Researcher: The target is the ATP-dependent Clp protease adaptor, or possibly one domain of it: MNSAVLSEMSNKKLKRKSKRGTWQVTLHDDNVNTFDHVIDCLVDICAHNEFQAHQCALIVHNRKRCVIYKDTWAGCETVKQLLRSEGLTVTVEKHETN

The starting design is a minibinder of 89 residues: MSEEEEIRELGNEELREWYEELEEVLEAFERYGEEDPRVRRIRRRLEIVLEKIREARNSRDIERAMELIYALLEILARALDEFFERAAQ

This is the structural model for those sequences.
């Protein structure tokens, strides 16, 4: 077991960036994925708590889409690729305020 | 050597180093067994990052490819952190 590598990854070379981004990821409704799968993905990939993820899943079911993540372009593109690898339908767009 | 070629060579070397480290992590996770859903998710994420590193060697924009890979690594590190915290409970 290589615990030194695991520690290094969790700590210093992978420092979290605190920059606010102007991009967002939107989850779209589909007929394939279960609520539980969607919730697990949002918690695991987007760092939602379970209540947030459940609320987003309900909004997608009822309103066809929900913004589920905001970050820089690289952060959103990464989240999109991971969510799509889990079978979810997501898009990335630049966030604009009114 | 042009600045663009120098940047690509440094990027490729850094990605190679990460590739080797991540392969070691993946091998270490083989010890945890496949029946644990958390282990399967982490292994899947590791494999995705490894594939993206391999794809980056053919990228026209190595700096942008590395930005994506660093974002993937950040998410992976969070998942590993949470996995070991839960295992300690």
């Amino acid at each position: 077991m290589n615990s030194a590598v695991l520690s290094e990854m969790s700590n210093k070379k992978l420092k979290r960036k605190s920059k606010r981004g102007t991009w967002q990821v939107t989850l779209h409704d589909d007929n394939v994925n279960t609520f539980d799968h969607v919730i697990d993905c949002l918690v695991d990939i987007c760092a939602h708590n379970e209540f947030q993820a459940h609320q987003c899943a309900l909004i997608v079911h009822n309103r066809k889409r929900c913004v589920i993540y905001k970050d820089t372009w690289a952060g959103c593109e990464t989240v999109k690729q991971l969510l799509r690898s889990e079978g979810l339908t997501v898009t990335v767009e630049k966030h604009e305020t009114n | 050597m042009s600045e663009e070629e120098e940047i690509r060579e440094l990027g490729n070397e850094e990605l190679r180093e990460w590739y080797e480290e991540l392969e070691e992590v993946l091998e270490a996770f083989e010890r945890y067994g496949e029946e644990d859903p958390r282990v399967r998710r982490i292994r899947r994420r590791l494999e995705i990052v490894l594939e993206k590193i391999r794809e980056a060697r053919n990228s026209r924009d190595i700096e942008r490819a590395m930005e994506l890979i660093y974002a993937l690594l950040e998410i992976l590190a969070r998942a590993l952190d949470e996995f070991f915290e839960r295992a300690a409970q």

How does it sit?

Modeller: Every structure and outcome here is computed, and none is measured. The binder has three helices. Helix 1 lies against the target's N-terminal region. Helix 2 forms salt bridges with target Asp44 and Glu86. Helix 3 runs across target Trp73, Thr78 and Leu82 and also reaches target Leu6, Met9 and Leu14.

Researcher: The first variant is Lys52→Leu + Arg78→Asn + Ala79→Thr. Lys52, in helix 2, grazes target Gln81. In helix 3, Arg78 hydrogen-bonds to the backbone of target Ile45, and Ala79 brushes target Asp44. Gain, loss or no change?

Modeller: A predicted loss, with no reliable pose. Asparagine may be too short to reach that backbone, but the three mutations can't be separated.

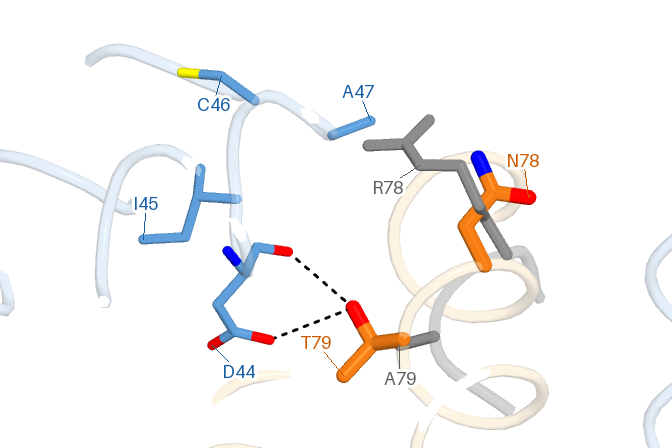
Arg78→Asn and Ala79→Thr beside target Asp44 to Ala47, with old side chains gray, new ones orange and target residues blue. Each close-up shows one of several predicted models, with close polar atoms joined by dashes; only those that persist from model to model count as bonds in the text.

Researcher: What would you expect from Lys52→Leu + Arg64→Glu + Glu82→Leu? Lys52 skims target Gln81. In helix 3, Arg64 rests on target Trp73, and Glu82 has no steady partner.

Modeller: Expect stronger binding, probably, so this becomes the working design. Glu64 still rests on Trp73, neither new leucine holds a target contact, and binder Ile48 loosens from target Leu82. The contacts don't explain the gain.

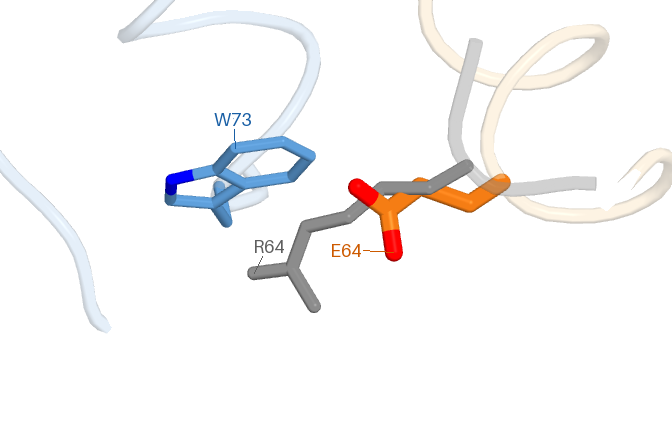
Arg64→Glu beside target Trp73.

Researcher: Take Leu72→Gln + Leu73→Pro + Phe84→Trp, all in helix 3. Leu72 packs against target Thr78 and Leu82, Leu73 grazes target Leu14, and Phe84 now has no steady contact. What's the verdict?

Modeller: Very unfavorable: much weaker predicted binding, and an uncertain placement. Proline probably disrupts the helix, while glutamine puts a polar group on a hydrophobic patch.

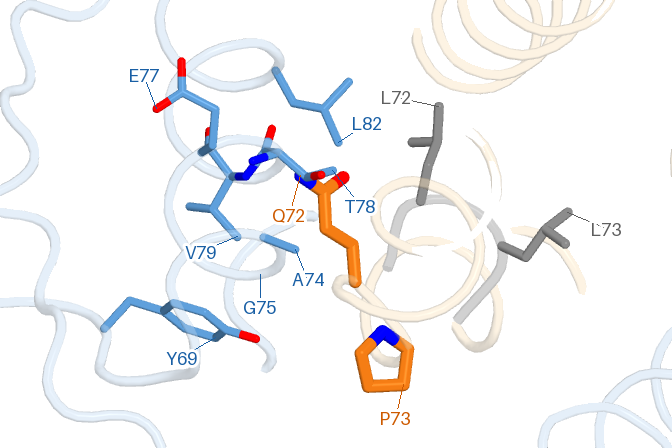
Leu72→Gln and Leu73→Pro, laid onto the earlier design's pose, near target Ala74, Thr78 and Leu82.

Researcher: Does Glu17→Gln + Arg78→Thr improve complementarity? Glu17, in helix 1, has no lasting target contact. Arg78 bonds to the backbone of target Ile45 and lies against target Ala47.

Modeller: No, predicted binding worsens sharply, and no convincing complex forms. Position 78 is the likelier cause, since threonine lacks arginine's reach and suits a helix less well.

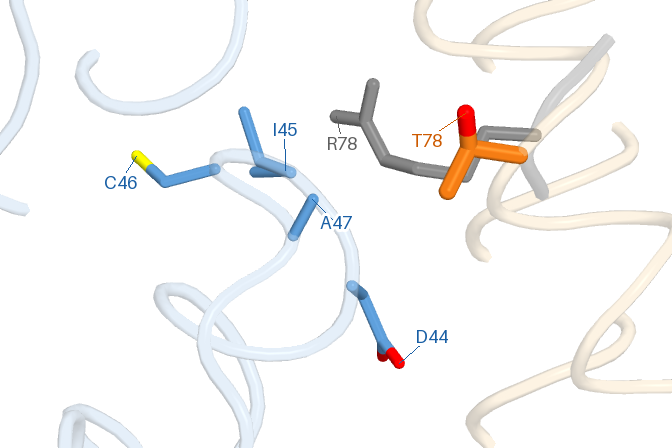
Arg78→Thr beside target Ile45 and Ala47.

Researcher: How would binding shift with Arg78→Lys + Ala79→Gln? Arg78 has those same contacts, and Ala79 just reaches target Asp44.

Modeller: It is predicted to weaken greatly, leaving the pose unresolved. Lysine keeps the charge, so arginine's flat guanidinium group, with its several hydrogen-bond donors, may matter. Glutamine could also crowd position 79.

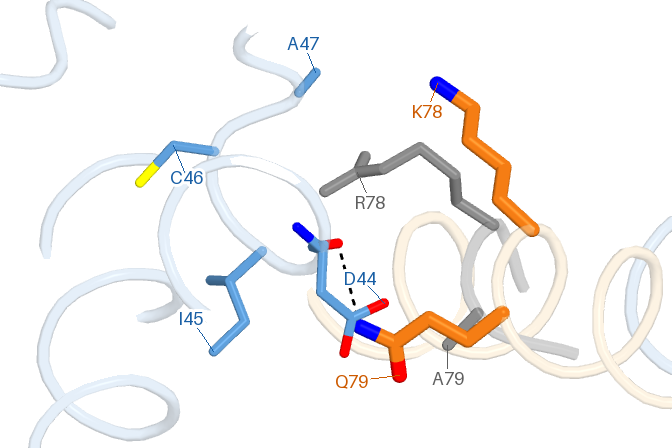
Arg78→Lys and Ala79→Gln beside target Asp44 to Ala47.

Researcher: Next is Glu21→Asp + Ile48→Met + Glu67→Trp, one in each helix. Glu21 has no steady contact, Ile48 lightly touches target Gln81 and Leu82, and Glu67 grazes target Ala74. Gain, loss or neither?

Modeller: A computed loss, without a trustworthy pose. Tryptophan may be too bulky there, though such faint contacts explain little.

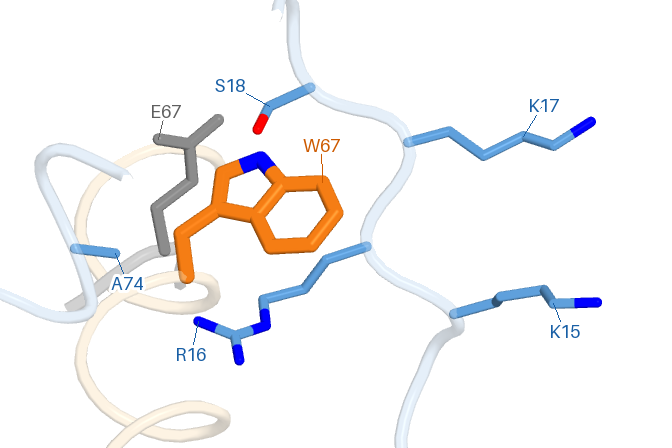
Glu67→Trp near target Lys15 to Ser18 and Ala74.

Researcher: What would you expect from Arg41→Met + Glu64→Gln? Arg41, in helix 2, forms a salt bridge with target Asp44 and packs against target Glu86. Glu64 lies on target Trp73.

Modeller: Expect weaker binding, likely, and the binder finds no settled position. Methionine can't pair with a carboxylate, which plausibly costs something between two acidic residues. The charge removed at 64 may contribute too.

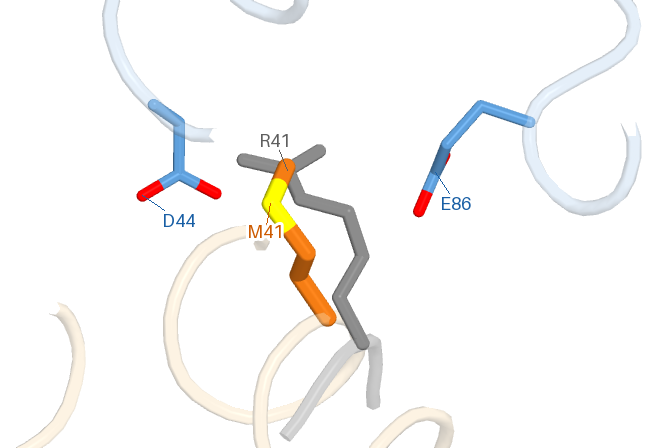
Arg41→Met beside target Asp44 and Glu86.

Researcher: And the verdict on Ala28→Met + Tyr70→Trp? Ala28, in helix 1, brushes target Asn2. Tyr70, in helix 3, sits against target Leu14.

Modeller: Strongly unfavorable in the prediction, with no dependable docking. Both side chains grow, and either might crowd the target's N-terminal region.

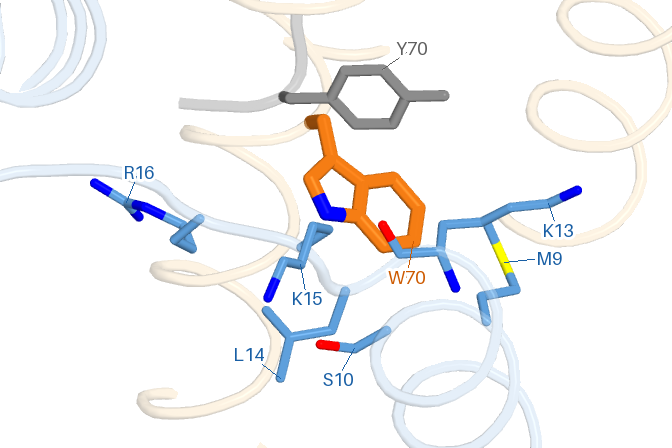
Tyr70→Trp near target Lys13 to Arg16.

Researcher: Does Arg45→Asn + Arg78→Val improve the fit? Arg45, in helix 2, pairs with target Asp44 and leans on target Leu82. Arg78 holds the backbone of target Ile45 and touches target Ala47.

Modeller: No, modelled binding worsens and the pose becomes uncertain. Valine's side chain can't hydrogen-bond, so the result fits the earlier losses involving position 78. The share due to Asn45 is unknown.

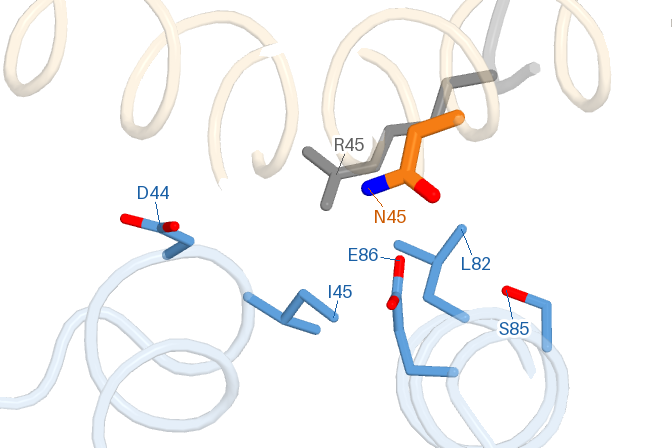
Arg45→Asn among target Asp44, Ile45, Leu82 and Glu86.

Researcher: How would binding shift with Leu68→Val + Phe84→Trp? Leu68, in helix 3, covers target Trp73, Ala74 and Glu77. Phe84 has no consistent partner.

Modeller: The prediction is that it weakens, with no clear binding mode. Valine is shorter and branches near the backbone, so it may fail to span that surface. Trp84 remains a possible cause as well.

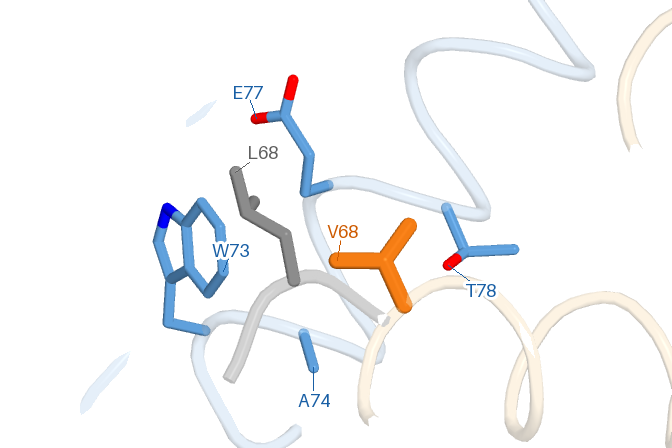
Leu68→Val facing target Trp73, Ala74, Glu77 and Thr78.

Researcher: Gain, loss or no change from Glu64→Tyr + Glu74→Tyr? Glu64 contacts target Trp73. Glu74, also in helix 3, lies against target Arg16 and forms a salt bridge with it.

Modeller: A large predicted loss, and the complex is poorly defined. Tyrosine can't keep that salt bridge, and both rings add bulk, either of which could be responsible.

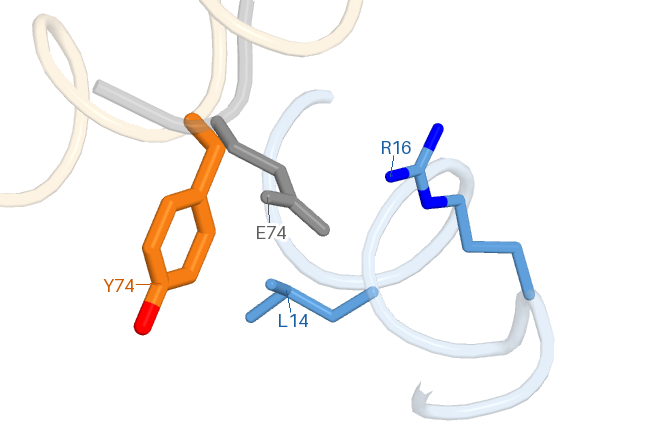
Glu74→Tyr beside target Leu14 and Arg16.

Researcher: What would you expect from Arg44→Lys + Glu67→Gln? Arg44, in helix 2, forms a salt bridge with target Glu86, and Glu67 skims target Ala74.

Modeller: Expect stronger binding, probably, and both mutations enter the working design. Lys44 keeps the salt bridge and hydrogen-bonds to the backbone of target Ser85, as arginine does in the starting design. Gln67 lightly touches target Arg16 and Ala74. Lysine may fit this helix end neatly, but neither mutation can take sole credit.

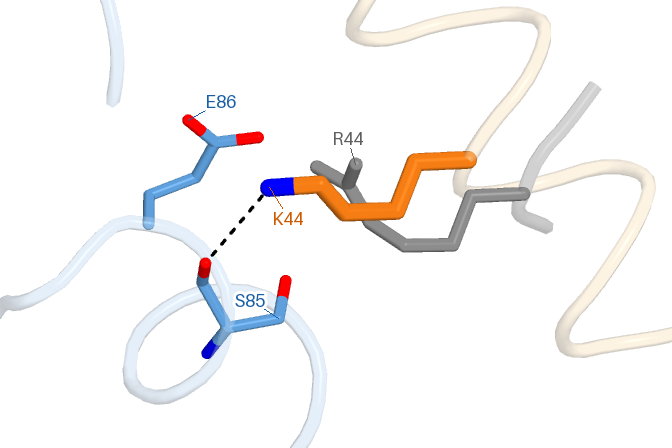
Arg44→Lys beside target Ser85 and Glu86.

Researcher: What's the verdict on Glu64→Pro + Ala71→Leu? Glu64 rests on target Trp73, and Ala71, in helix 3, sits against target Thr78.

Modeller: Unfavorable: far weaker predicted binding, with no credible pose. Alanine lets helices approach closely, and leucine may wedge them apart. Proline could also distort helix 3.

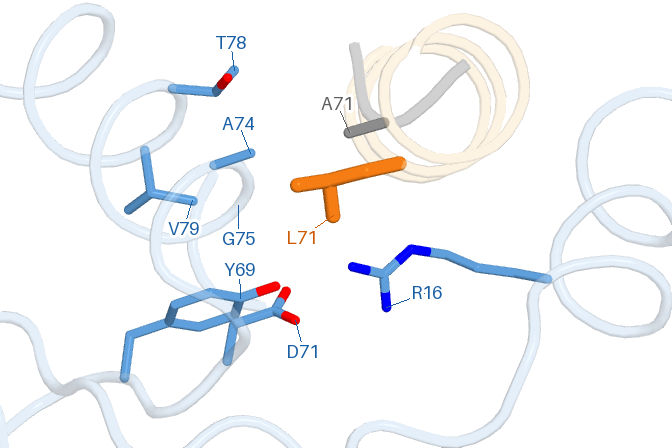
Ala71→Leu near target Arg16, Ala74, Gly75 and Thr78.

Researcher: Does Leu72→Gln + Glu74→Trp improve complementarity? Leu72 covers target Thr78 and Leu82, while Glu74 pairs with target Arg16.

Modeller: No, computed binding falls steeply and the placement is unreliable. The variant gives up both a hydrophobic side chain and a charge pair, and either could account for it.

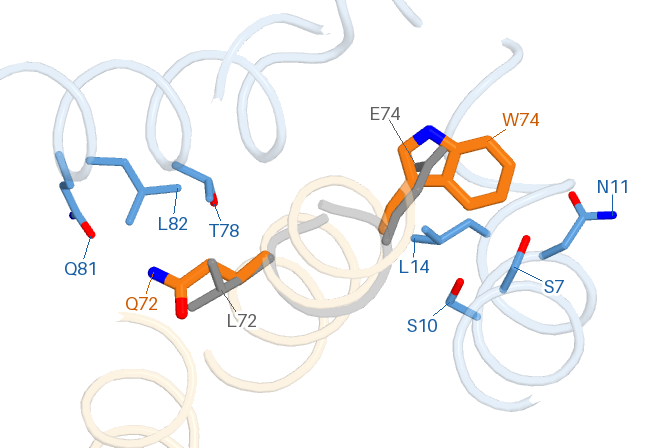
Glu74→Trp and Leu72→Gln near target Leu14, Thr78, Gln81 and Leu82.

Researcher: How would binding shift with Glu6→Arg + Leu68→Arg? Glu6, in helix 1, makes no steady contact. Leu68 packs against target Trp73 and Ala74, with a backbone hydrogen bond to target Thr78.

Modeller: It is predicted to strengthen, making this the working design. Arg68 keeps those contacts, lies along target Glu77 and adds a hydrogen bond to target Gln81. Its long stem can probably pack as leucine does while its tip reaches a polar partner. Arg6 has no steady contact, though an indirect effect is possible.

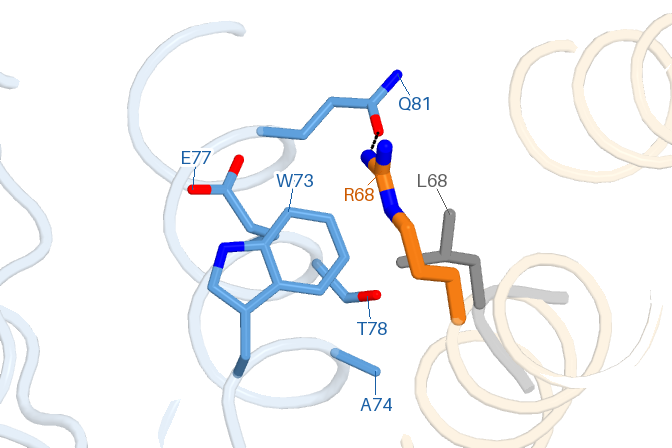
Leu68→Arg beside target Trp73, Ala74, Glu77, Thr78 and Gln81.

Researcher: Consider Ala71→Glu + Phe84→Leu. Ala71 now nestles against target Arg16 and Thr78, and Phe84 touches target Met1. Gain, loss or no change?

Modeller: A heavy predicted loss, with no well-defined pose. Glutamate might seem a partner for Arg16, but this result and the Leu71 variant both suggest there is little room. Each carries a second mutation, so that remains an inference.

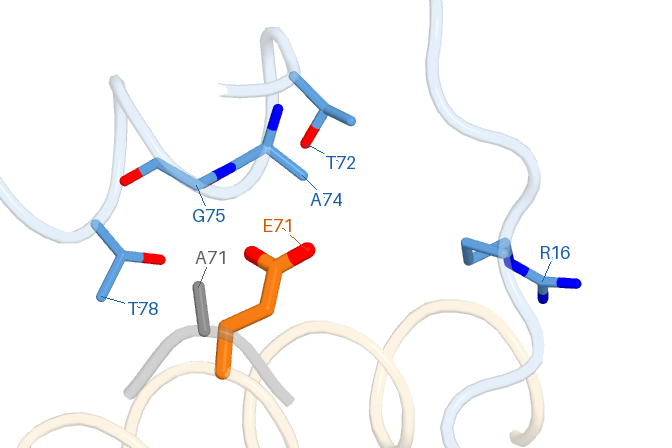
Ala71→Glu near target Arg16, Ala74, Gly75 and Thr78.

Researcher: What would you expect from Glu17→Tyr + Leu80→Met? Glu17 has no steady partner. Leu80, in helix 3, only grazes target Ser3 and Leu6.

Modeller: Expect roughly unchanged binding, so neither is kept. Tyr17 packs against and hydrogen-bonds to target Glu8, and Met80 lies on target Met1 and Leu6. Binder Trp18 also gains contact with target Glu8, and binder Leu76 and Ala77 with target Met9. Extra contacts at this end apparently add little.

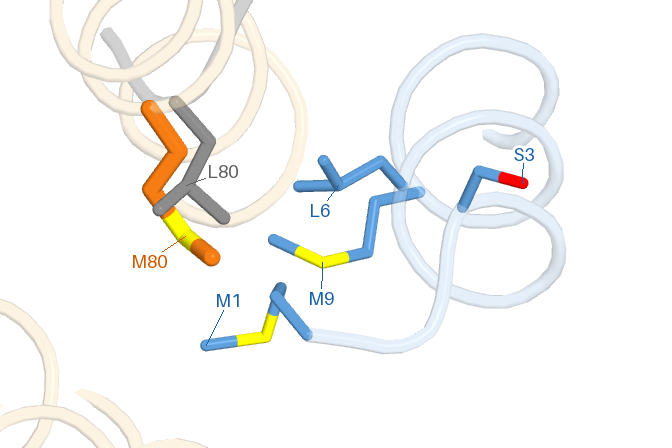
Leu80→Met beside target Met1, Ser3, Leu6 and Met9.

Researcher: What's the verdict on Arg40→Ala + Arg45→Asn, both in helix 2? Arg40 has no lasting target contact. Arg45 forms a salt bridge with target Asp44 and packs against target Ile45.

Modeller: Favorable: stronger predicted binding, and both join the working design. Ala40 makes no steady contact, and Asn45 trades the salt bridge for packing against target Leu82. Binder Arg41 now meets target Ile45, binder Ile48 meets target Leu82, and binder Tyr70 meets target Leu14. Thinning a cluster of arginines may let the helix settle. It also points to Val78 as the likelier problem in the earlier Asn45 variant.

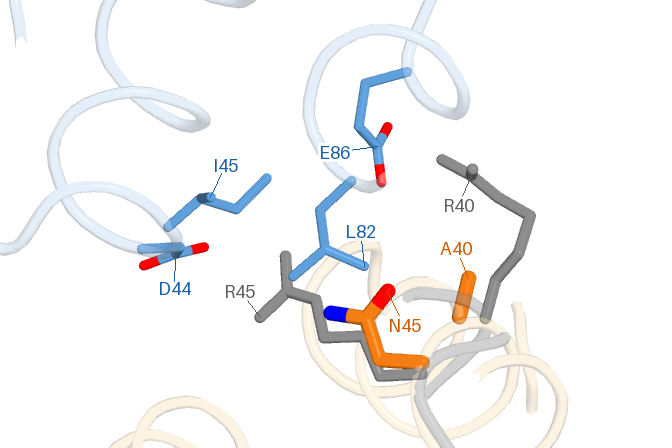
Arg45→Asn and Arg40→Ala near target Asp44, Ile45, Leu82 and Glu86.

Researcher: Does Glu47→Arg + Arg78→Pro improve complementarity? Glu47, in helix 2, has no steady contact. Arg78 now hydrogen-bonds to the backbone of target Asp44 and rests on target Ala47.

Modeller: No, predicted binding worsens greatly. Neither new residue holds the target. Binder Arg41, Arg68 and Tyr70 lose their packing against target Ile45, Glu77 and Leu14, respectively. Binder Glu14 instead pairs with target Lys15, while binder Trp18 and Glu74 meet target Lys12 and Lys13. Proline probably removes an anchor and bends helix 3, shifting the binder.

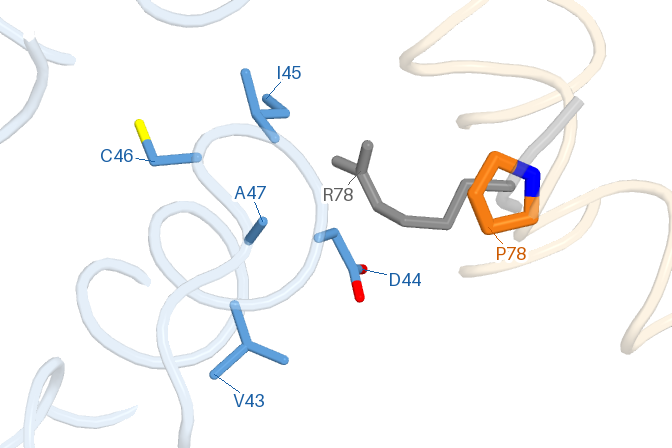
Arg78→Pro beside target Val43 to Ala47.

Researcher: Which design comes out best overall?

Modeller: The one carrying Glu6→Arg + Arg40→Ala + Arg44→Lys + Arg45→Asn + Lys52→Leu + Arg64→Glu + Glu67→Gln + Leu68→Arg + Glu82→Leu. Its modelled interface is confident, and it is predicted to bind far better than the start.

Its sequence is: MSEEERIRELGNEELREWYEELEEVLEAFERYGEEDPRVARIRKNLEIVLELIREARNSRDIEEAMQRIYALLEILARALDLFFERAAQ

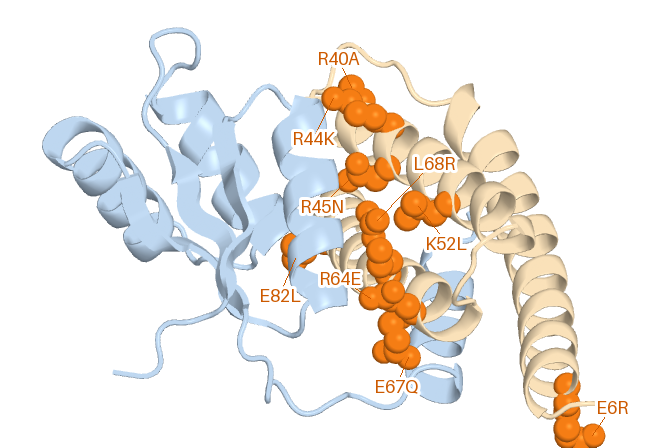
The whole final complex, with the target pale blue, the binder pale orange and side chains that differ from the start as orange spheres.

Researcher: So what does this target want from a binder?

Modeller: The predictions favor a hydrophobic center with polar anchors around it, though every variant combines mutations, so individual roles are inferred. In the center, binder Ile48, Leu72 and Ile75 cover target Leu82, and a small alanine at binder position 71 fits against target Thr78. Position 68 suits a long side chain with a polar tip, running over target Trp73, Ala74 and Glu77 to Gln81, with binder Glu64 also on Trp73.

Positive residues at binder positions 41 and 44 suit target Asp44 and Glu86, while position 45 can do without a charge. Arginine is favored at 78, where it bonds to the target backbone near Asp44 and Ile45. Every variant replacing it fares worse, even with lysine. Binder Tyr70 rests on target Leu14, and glutamate looks worth keeping at 74, although its salt bridge to target Arg16 isn't steady in the final model. Binder Trp18, Leu80, Asp81 and Phe84 meet the target's N-terminal helix, where added contacts bring no clear predicted gain.

The predictions argue against proline in helix 3, larger residues at 70 and 71, a polar residue at 72, a short branched one at 68 and aromatic rings at 74.